# Greasy Stripes and Charged Edges: Designing a Minibinder for a WXG100 Protein

The target is a WXG100 family type VII secretion protein from Micromonospora, and the sequence here may be one domain of it. WXG100 proteins are small, mostly helical proteins, exported by bacterial type VII secretion systems.

Target sequence: MATPYHADHATLRVAADRVRATHDDLGSELRRVGGAVDELAETWSGAGASKYQDLVRRWRHDVERLLEELHVMAEMLDRSAAGQQDSDEGELTALRRVVDALNPPPEAES

The site lies mainly along the target's helices. Oily residues such as L26, L30, V33, V37 and L40 run through it, with W59, L66 and L70 also exposed to the binder. Charged residues sit among them: D25, E29 and E39 are acidic, while R18, R32 and R96 are basic. Loop residues W44 and N103 complete the surface.

The binder is an 84-residue minibinder. Its first two helices, and the loops just after them, make the contacts.

Starting design: SGPIARFLDSIRRLIKVLAKKVEEVQDDDDEDSEVLRRILYTVLKQLRRLLEQIKEETDMSEEDEEIIEELMEIIDELMEILAN

Co-folded model of the target and the binder:
Amino acid sequence: MATPYHADHATLRVAADRVRATHDDLGSELRRVGGAVDELAETWSGAGASKYQDLVRRWRHDVERLLEELHVMAEMLDRSAAGQQDSDEGELTALRRVVDALNPPPEAES
Amino acid sequence: SGPIARFLDSIRRLIKVLAKKVEEVQDDDDEDSEVLRRILYTVLKQLRRLLEQIKEETDMSEEDEEIIEELMEIIDELMEILAN
């Protein structure tokens, strides 16, 4: 058991279960928060209300993308645990893109 | 107790889930734990931003503003754990 990156099937299955549980638990609670924000937004008025509603829509969209990437990651780990070697560059690239988009380099923002 | 109380309750529930997940990924050093840490950090950062915006736009009592500030402090602590 010398290398942590050559995990056996049982280790990959535990990782998939952890990612899936994270996806499910966060998804349930984030959707509940979204509903509560929708109720609050009905009380917003004035010139700033549409700006804040746009920010909430972007927040919801970003959260849904995060949840989709967790779903993809869980599926990738399940396939690896089952011995299916289809964890290709496309799935890893998609996960990397989500992480990069949510944490852009500071120079890119100036 | 109205829409603000339901919102604050939903945030408390989410933070409890986030805190549990932060604790779970802090115990592992593998690549999937690193990805989960980054995702959790991003969710926490966006949640903090959402709380600031809602506090600024929604008329609420000083008591409810204090609750939001306490929740943001908890979020900051969780982000610090993930950034270590």

Everything said here about structure and binding is computed, and none of it has been measured in a laboratory. Each design below is compared with the template, meaning the best design so far.

## 1. E57Q

Q: E57 sits at the end of the binder's helix 2, against target Y52. What happens when it becomes glutamine?

A: Predicted binding is stronger with E57Q, so the mutation joins the template. E57 packs against target Y52 alone, whereas Q57 packs against both W44 and Y52. A likely reason is that a neutral side chain sits more comfortably than a charged one beside two aromatic residues.

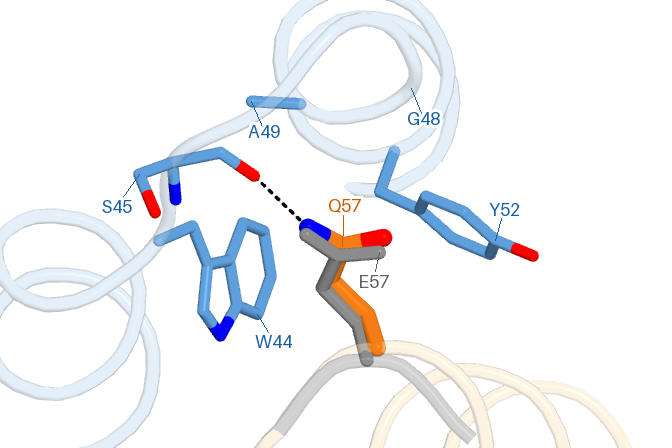
E57Q, with the old side chain in gray, the new one in orange and target residues including W44 and Y52 in blue. Dashes in these pictures mark polar contacts in a single prediction; only those that persist from model to model count as bonds in the text.

## 2. I4T + L18K + L40F

Q: Two mutations fall on helix 1 (I4T and L18K) and one on helix 2 (L40F). How does the trio fare?

A: This design ranks far lower, and the template stays as it was. In the template, I4 packs on target L40, L18 packs on target L26, and the binder's own L40 touches L26 lightly. With all three changed, the model no longer settles on a reliable docked arrangement. Polar threonine and charged lysine probably suit oily neighbors poorly, but the trio can't be separated.

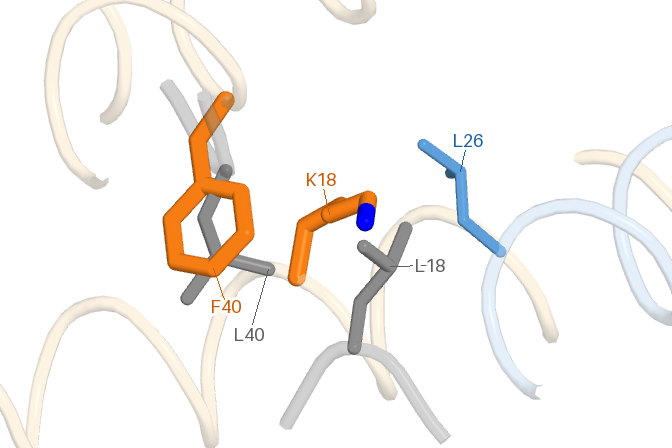
L18K and L40F beside target L26.

## 3. Q46A + Q53V + E56W

Q: Three helix 2 positions change together, all polar or charged at the outset. What do alanine, valine and tryptophan do there?

A: The combined predicted effect is positive, and all three mutations are carried forward. Contacts at the mutated positions hardly grow: A46 grazes W59, V53 keeps L55 but loses Y52, and W56 still only brushes Y52. Nearby, binder L50 gains packing on V37. Less polar surface facing an oily site may help, though nothing here shows which mutation matters.

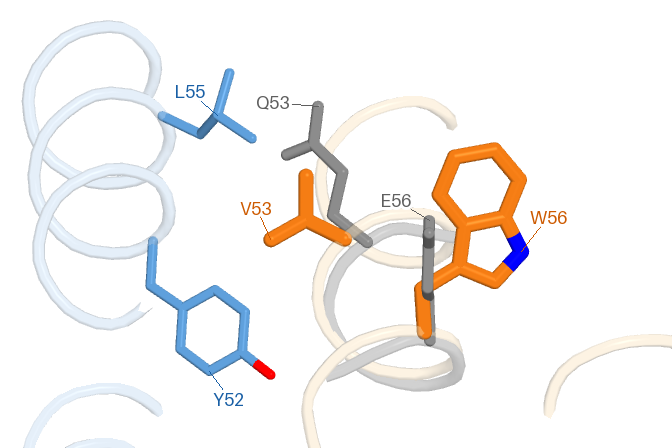
Q53V and E56W beside target Y52 and L55.

## 4. F7W + V17F + A46S

Q: Two helix 1 side chains grow (F7W and V17F), while helix 2 takes a small polar one (A46S). What is the result?

A: Binding is predicted to be far weaker, so none of the three is kept. The new side chains look well placed: W7 keeps A36, V37 and L40 and adds a hydrogen bond to Y52, while F17 adds L26 and E29 to D25. S46 still only grazes W59. However, binder S10 loses R32, and R13 and L14 both lose E29. The extra bulk may disturb these neighbors, but the mutations weren't tested apart.

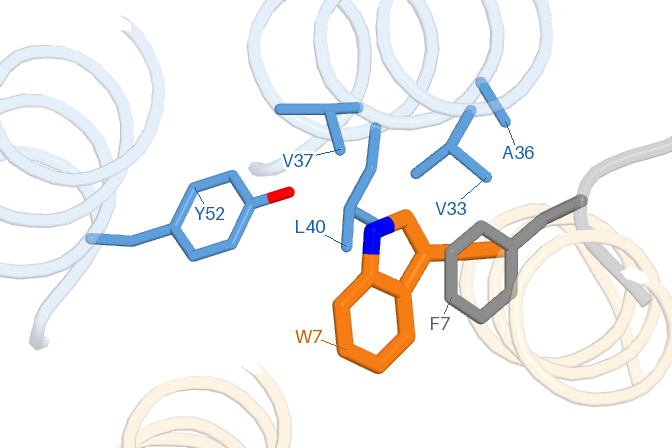
F7W among target V33, A36, V37, L40 and Y52.

## 5. I11F + L14Y + A46L

Q: Here helix 1 receives two aromatic residues (I11F and L14Y) and helix 2 a larger oily one (A46L). Does the site accept them?

A: The trio is predicted to be highly damaging, and the template is unchanged. Y14 keeps E29, L30 and V33, and adds packing and a backbone hydrogen bond at L26. L46 gains W59, D62 and V63. Against that, F11 has a looser hold on V33 than I11 did, and V17 trades D25 for E29. The contact list doesn't explain so large a drop.

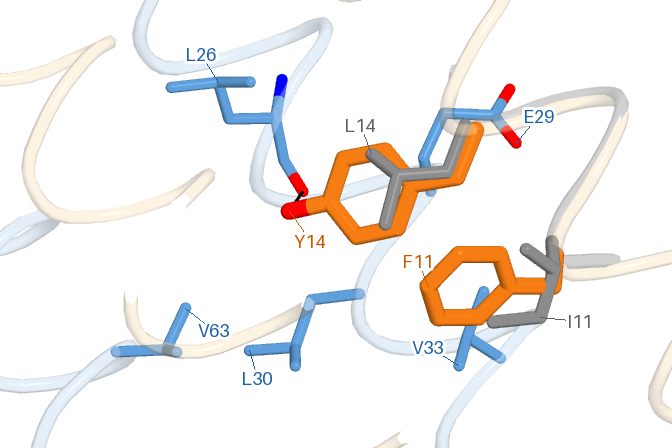
I11F and L14Y near target L26, E29, L30, V33 and V63.

## 6. I4V + F7Y + V17A

Q: What if three helix 1 residues change only modestly, through I4V, F7Y and V17A?

A: This design ranks far below the template, which carries on without it. Before the change, I4 packs on L40, F7 on A36, V37 and L40, and V17 on D25. Afterward, the model gives no dependable placement for the binder. Two side chains shrink and one gains a polar hydroxyl, so a weaker oily contact is plausible, but the blame can't be divided.

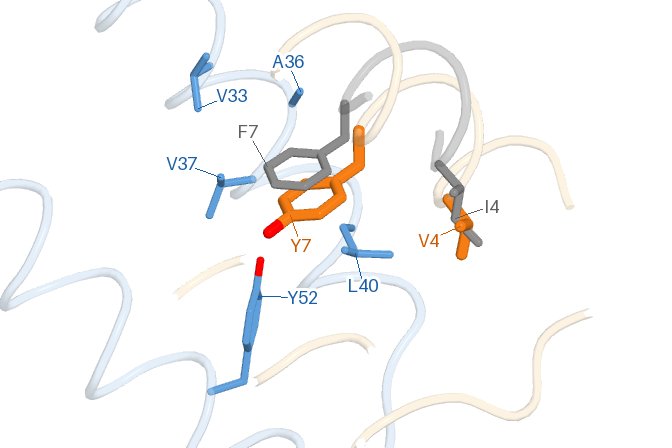
I4V and F7Y near target V33, A36, V37, L40 and Y52.

## 7. V53Y

Q: V53, on helix 2, packs on target L55. What does a tyrosine do in its place?

A: V53Y is predicted to diminish binding by a large margin, and valine stays. Y53 itself gains contacts, reaching K51 and Y52 as well as L55. Its neighbors pay for it: L50 swaps V37 for L55, I54 loses W44, and R13 on helix 1 loses E29. The ring may simply be too large for this spot.

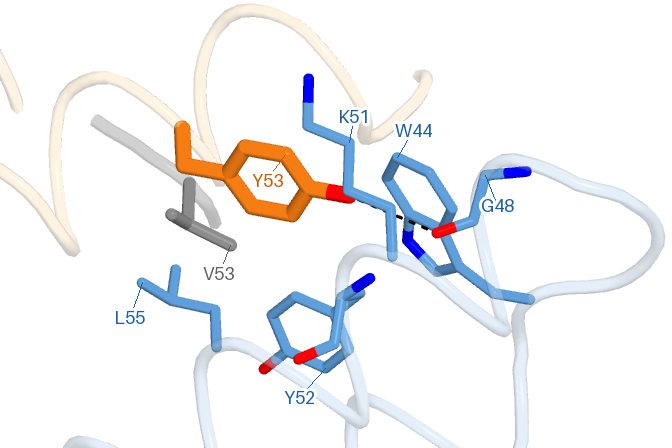
V53Y near target W44, G48, K51, Y52 and L55.

## 8. V43I

Q: V43, midway along helix 2, touches target L66 only lightly. What does the slightly longer isoleucine do?

A: V43I is predicted to be advantageous, and it enters the template. I43 now packs properly on L66. Elsewhere, V17 gains L26 while L36 loses V19. The simplest reading is that a little more oily surface meets an oily partner.

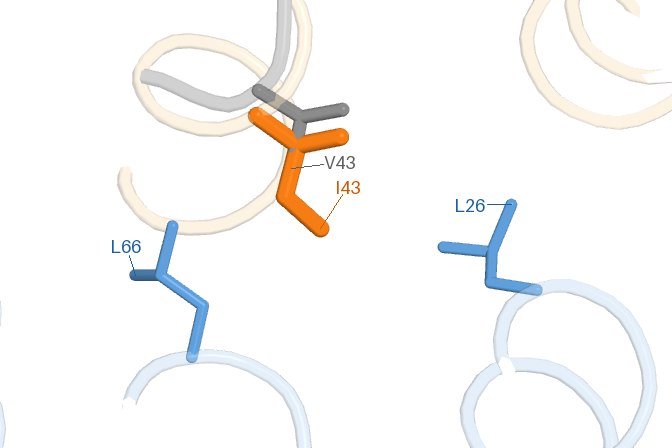
V43I near target L26 and L66.

## 9. L14W + V17L + R38Y

Q: All three side chains change in this design, with L14W and V17L on helix 1 and R38Y on helix 2. Where does it rank?

A: It ranks far lower, so the template holds. W14 keeps E29, L30 and V33 and adds L26, W59 and V63. L17 adds E29 to D25 and L26, and Y38 firms up a light contact with V99. Meanwhile V53 loses L55 and I54 loses V37. Added bulk on helix 1 may push helix 2 out of place, although no single mutation can be blamed.

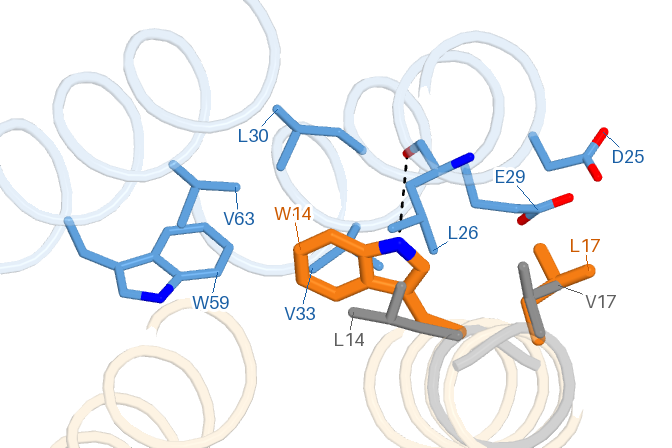
L14W and V17L near target D25, L26, E29, L30, V33, W59 and V63.

## 10. K21Y

Q: K21, on helix 1, packs on T22 and D25 and forms a salt bridge with D25. Can tyrosine take over?

A: Predicted binding is weaker with K21Y, and the lysine is retained. Y21 still packs on T22 and D25, adds A21, and hydrogen-bonds to D25 and to the backbone of A21. Binder K20 even forms its own salt bridge with D25. What Y21 lacks is a positive charge, which probably suits acidic D25 better.

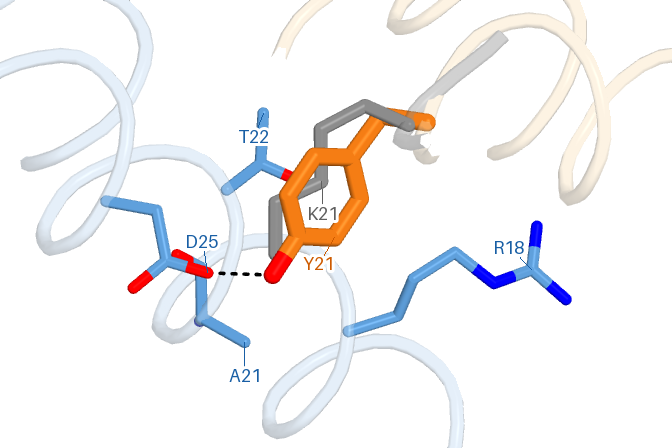
K21Y near target R18, A21, T22 and D25.

## 11. K45E

Q: K45, on helix 2, packs on and hydrogen-bonds to target N103. What follows from reversing its charge?

A: Very little: K45E is predicted to be tolerated, ranking level with the template, and it isn't adopted. E45 keeps the hydrogen bond to N103 but loses the packing. As N103 is neutral, it may have no strong preference for either charge.

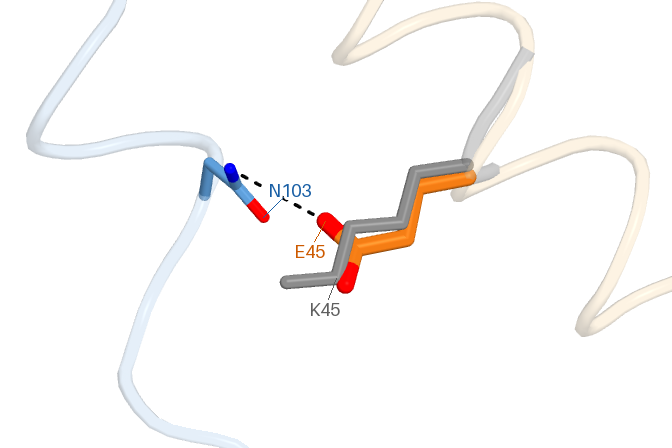
K45E beside target N103.

## 12. V53Y, revisited

Q: The template now carries I43, and V53 packs on both Y52 and L55. How does V53Y fare in this setting?

A: The predicted effect is again negative, and V53 remains. Y53 holds the same two residues, Y52 and L55, while V35 gains R96 and L36 gains T22. Those contacts don't account for the loss. A poor fit for the larger, more polar ring remains possible.

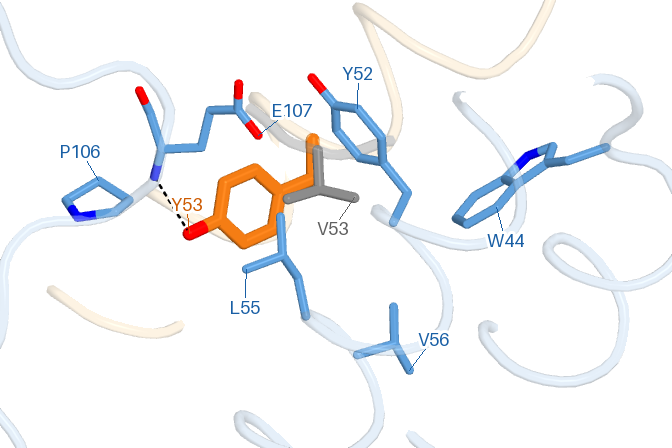
V53Y, on the template with I43, near target W44, Y52, L55, V56, P106 and E107.

## 13. E24D + D32L + E34W

Q: Three acidic positions change here: E24D on helix 1, and D32L and E34W at the start of helix 2. What does that do?

A: The design ranks lower, and the template is kept. D24 loses the backbone hydrogen bond to R18 that E24 makes. L32 trades L77 for A15, V19 and M73. W34 packs on R96 but gives up a salt bridge with it, which binder E31 then supplies. I43 also loses L66. Gains and losses are mixed, and the contacts don't single out a cause.

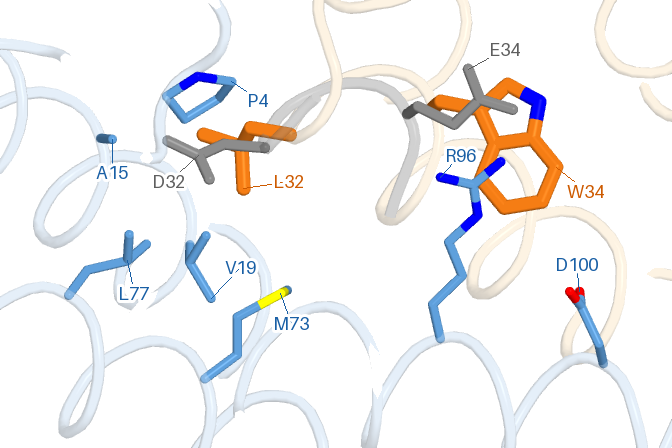
D32L and E34W near target P4, A15, V19, M73, L77, R96 and D100.

## 14. V17T

Q: V17, on helix 1, packs on D25 and L26. Does it matter if the similarly sized but more polar threonine replaces it?

A: Hardly at all. V17T is predicted to be tolerated, with a rank about equal to the template's, and valine stays in place. T17 packs on the same two residues. With one acidic and one oily neighbor, the spot may suit either side chain.

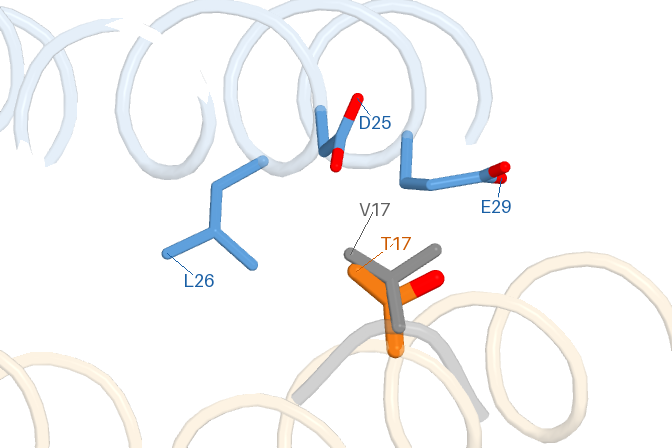
V17T near target D25, L26 and E29.

## 15. L14Q + E34D + A46E

Q: L14Q puts a polar side chain on helix 1, while E34D and A46E alter helix 2. What becomes of the interface?

A: The combination is predicted to be severely damaging, and all three mutations are dropped. In the template, L14 packs on E29, L30 and V33, E34 bridges to R96, and the backbone of A46 hydrogen-bonds to W59. After the change, the model can't place the binder with confidence. Polar glutamine beside L30 and V33 is a plausible weak point, but an unproven one.

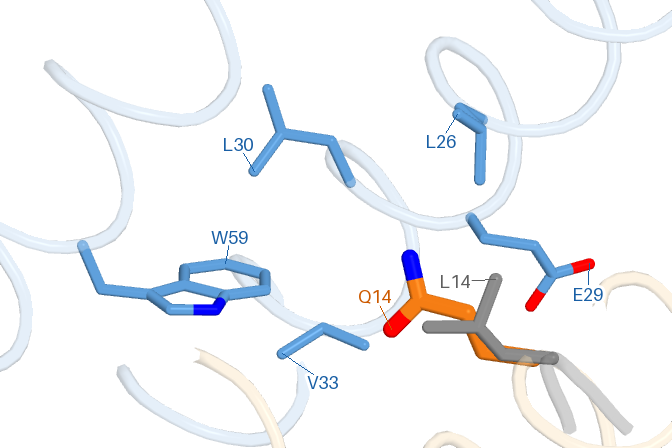
L14Q near target L26, E29, L30, V33 and W59.

## 16. T42G

Q: T42, on helix 2, packs on target L66. What if its side chain is removed altogether?

A: The ranking barely moves, so T42G is predicted to be tolerated, and the template keeps its threonine. G42 only skims L66, and I54 loses V37, while V35 gains V99. Since I43 also packs on L66, the threonine's share may be small.

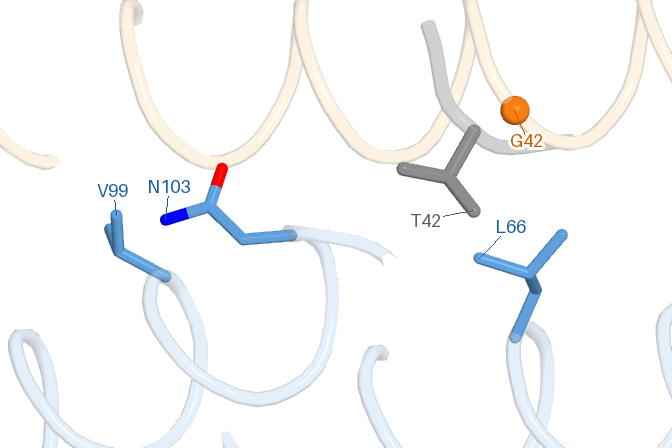
T42G near target L66, V99 and N103.

## 17. L50Y

Q: L50, on helix 2, packs on V37 and W59. Can a tyrosine fill that position?

A: Predicted binding is far weaker with L50Y, and the leucine is kept. Y50 gives up both packing partners for a hydrogen bond to Y52, and the whole binder shifts on the target. V17 loses L26, D32 loses L77, and A46 loses its backbone hydrogen bond to W59. One polar contact probably can't repay the lost oily packing.

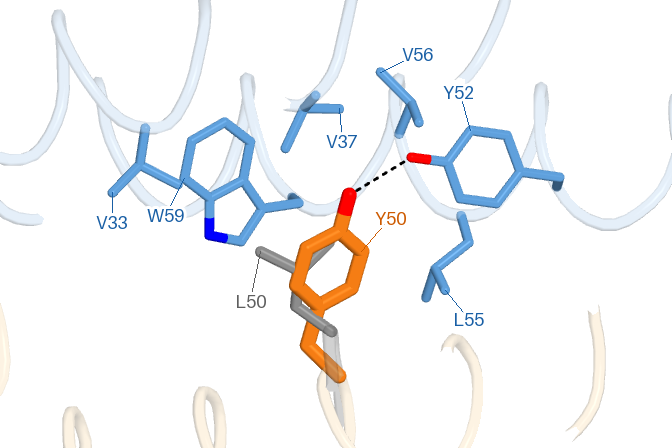
L50Y near target V33, V37, Y52, L55, V56 and W59.

## 18. E34K

Q: E34, on helix 2, forms a salt bridge with target R96. What does the opposite charge do?

A: E34K is predicted to be tolerated, leaving the rank about the same, and it isn't carried forward. K34 makes no lasting contact with the target, while V25 gains packing on R18. The salt bridge seems to add little overall, perhaps because it sits at the edge of the interface.

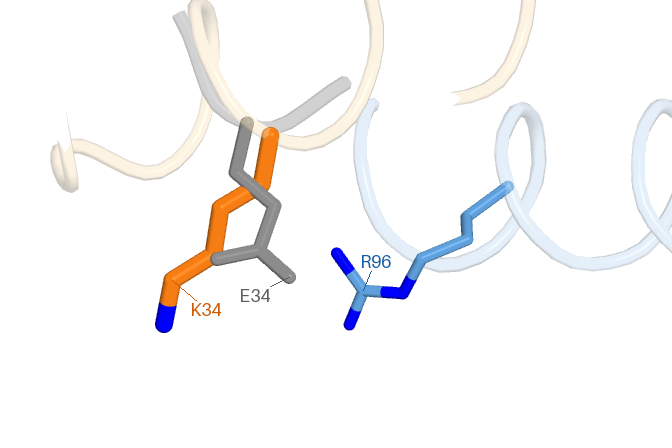
E34K beside target R96.

## The final design

The best design is the template that emerged from design 8. It carries E57Q, Q46A, Q53V, E56W and V43I, and its predicted binding is far stronger than the starting design's.

Final design: SGPIARFLDSIRRLIKVLAKKVEEVQDDDDEDSEVLRRILYTILKALRRLLEVIKWQTDMSEEDEEIIEELMEIIDELMEILAN

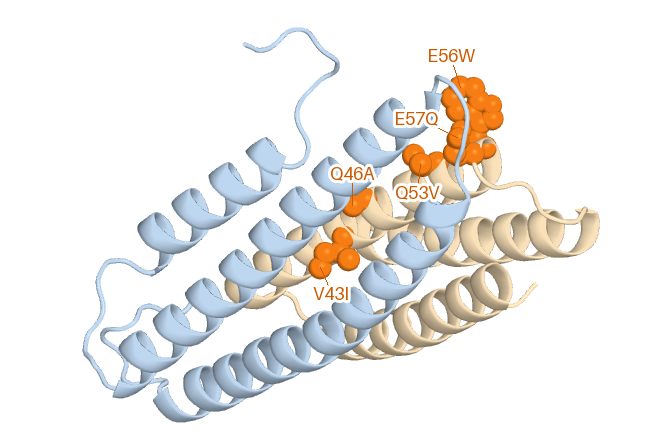
The whole final complex, with the target in pale blue, the binder in pale orange and the side chains that differ from the start as orange spheres.

## What this target wants from a binder

The predictions favor an oily stripe on helix 1. There I4, F7, I11, L14 and L18 cover target L26, L30, V33, A36, V37 and L40. Every design that altered one of these residues ranked far lower, but always with several mutations at once, so the importance of each is suggested rather than shown. V17 is more forgiving, since threonine alone is tolerated.

On helix 2, single mutations speak more clearly. Position 50 wants leucine against V37 and W59, and tyrosine there is costly. Position 53 favors valine over tyrosine in both templates tested. Position 43 favors isoleucine, which packs on L66, and position 57 favors neutral glutamine beside W44 and Y52. Alanine at 46 and tryptophan at 56 arrived together with V53, so their own value is unknown.

Charge has its place too. Lysine at 21 is favored over tyrosine opposite D25. Not every polar contact counts equally, though: E34K, K45E and T42G all leave the ranking about level, so these positions offer room for other needs.

The predictions advise against swapping oily packing for a lone hydrogen bond, as L50Y does. They also caution against judging a mutation by its number of contacts, because several bulky side chains touch more of the target and still rank lower. Finally, testing mutations singly makes the lesson of each much easier to read.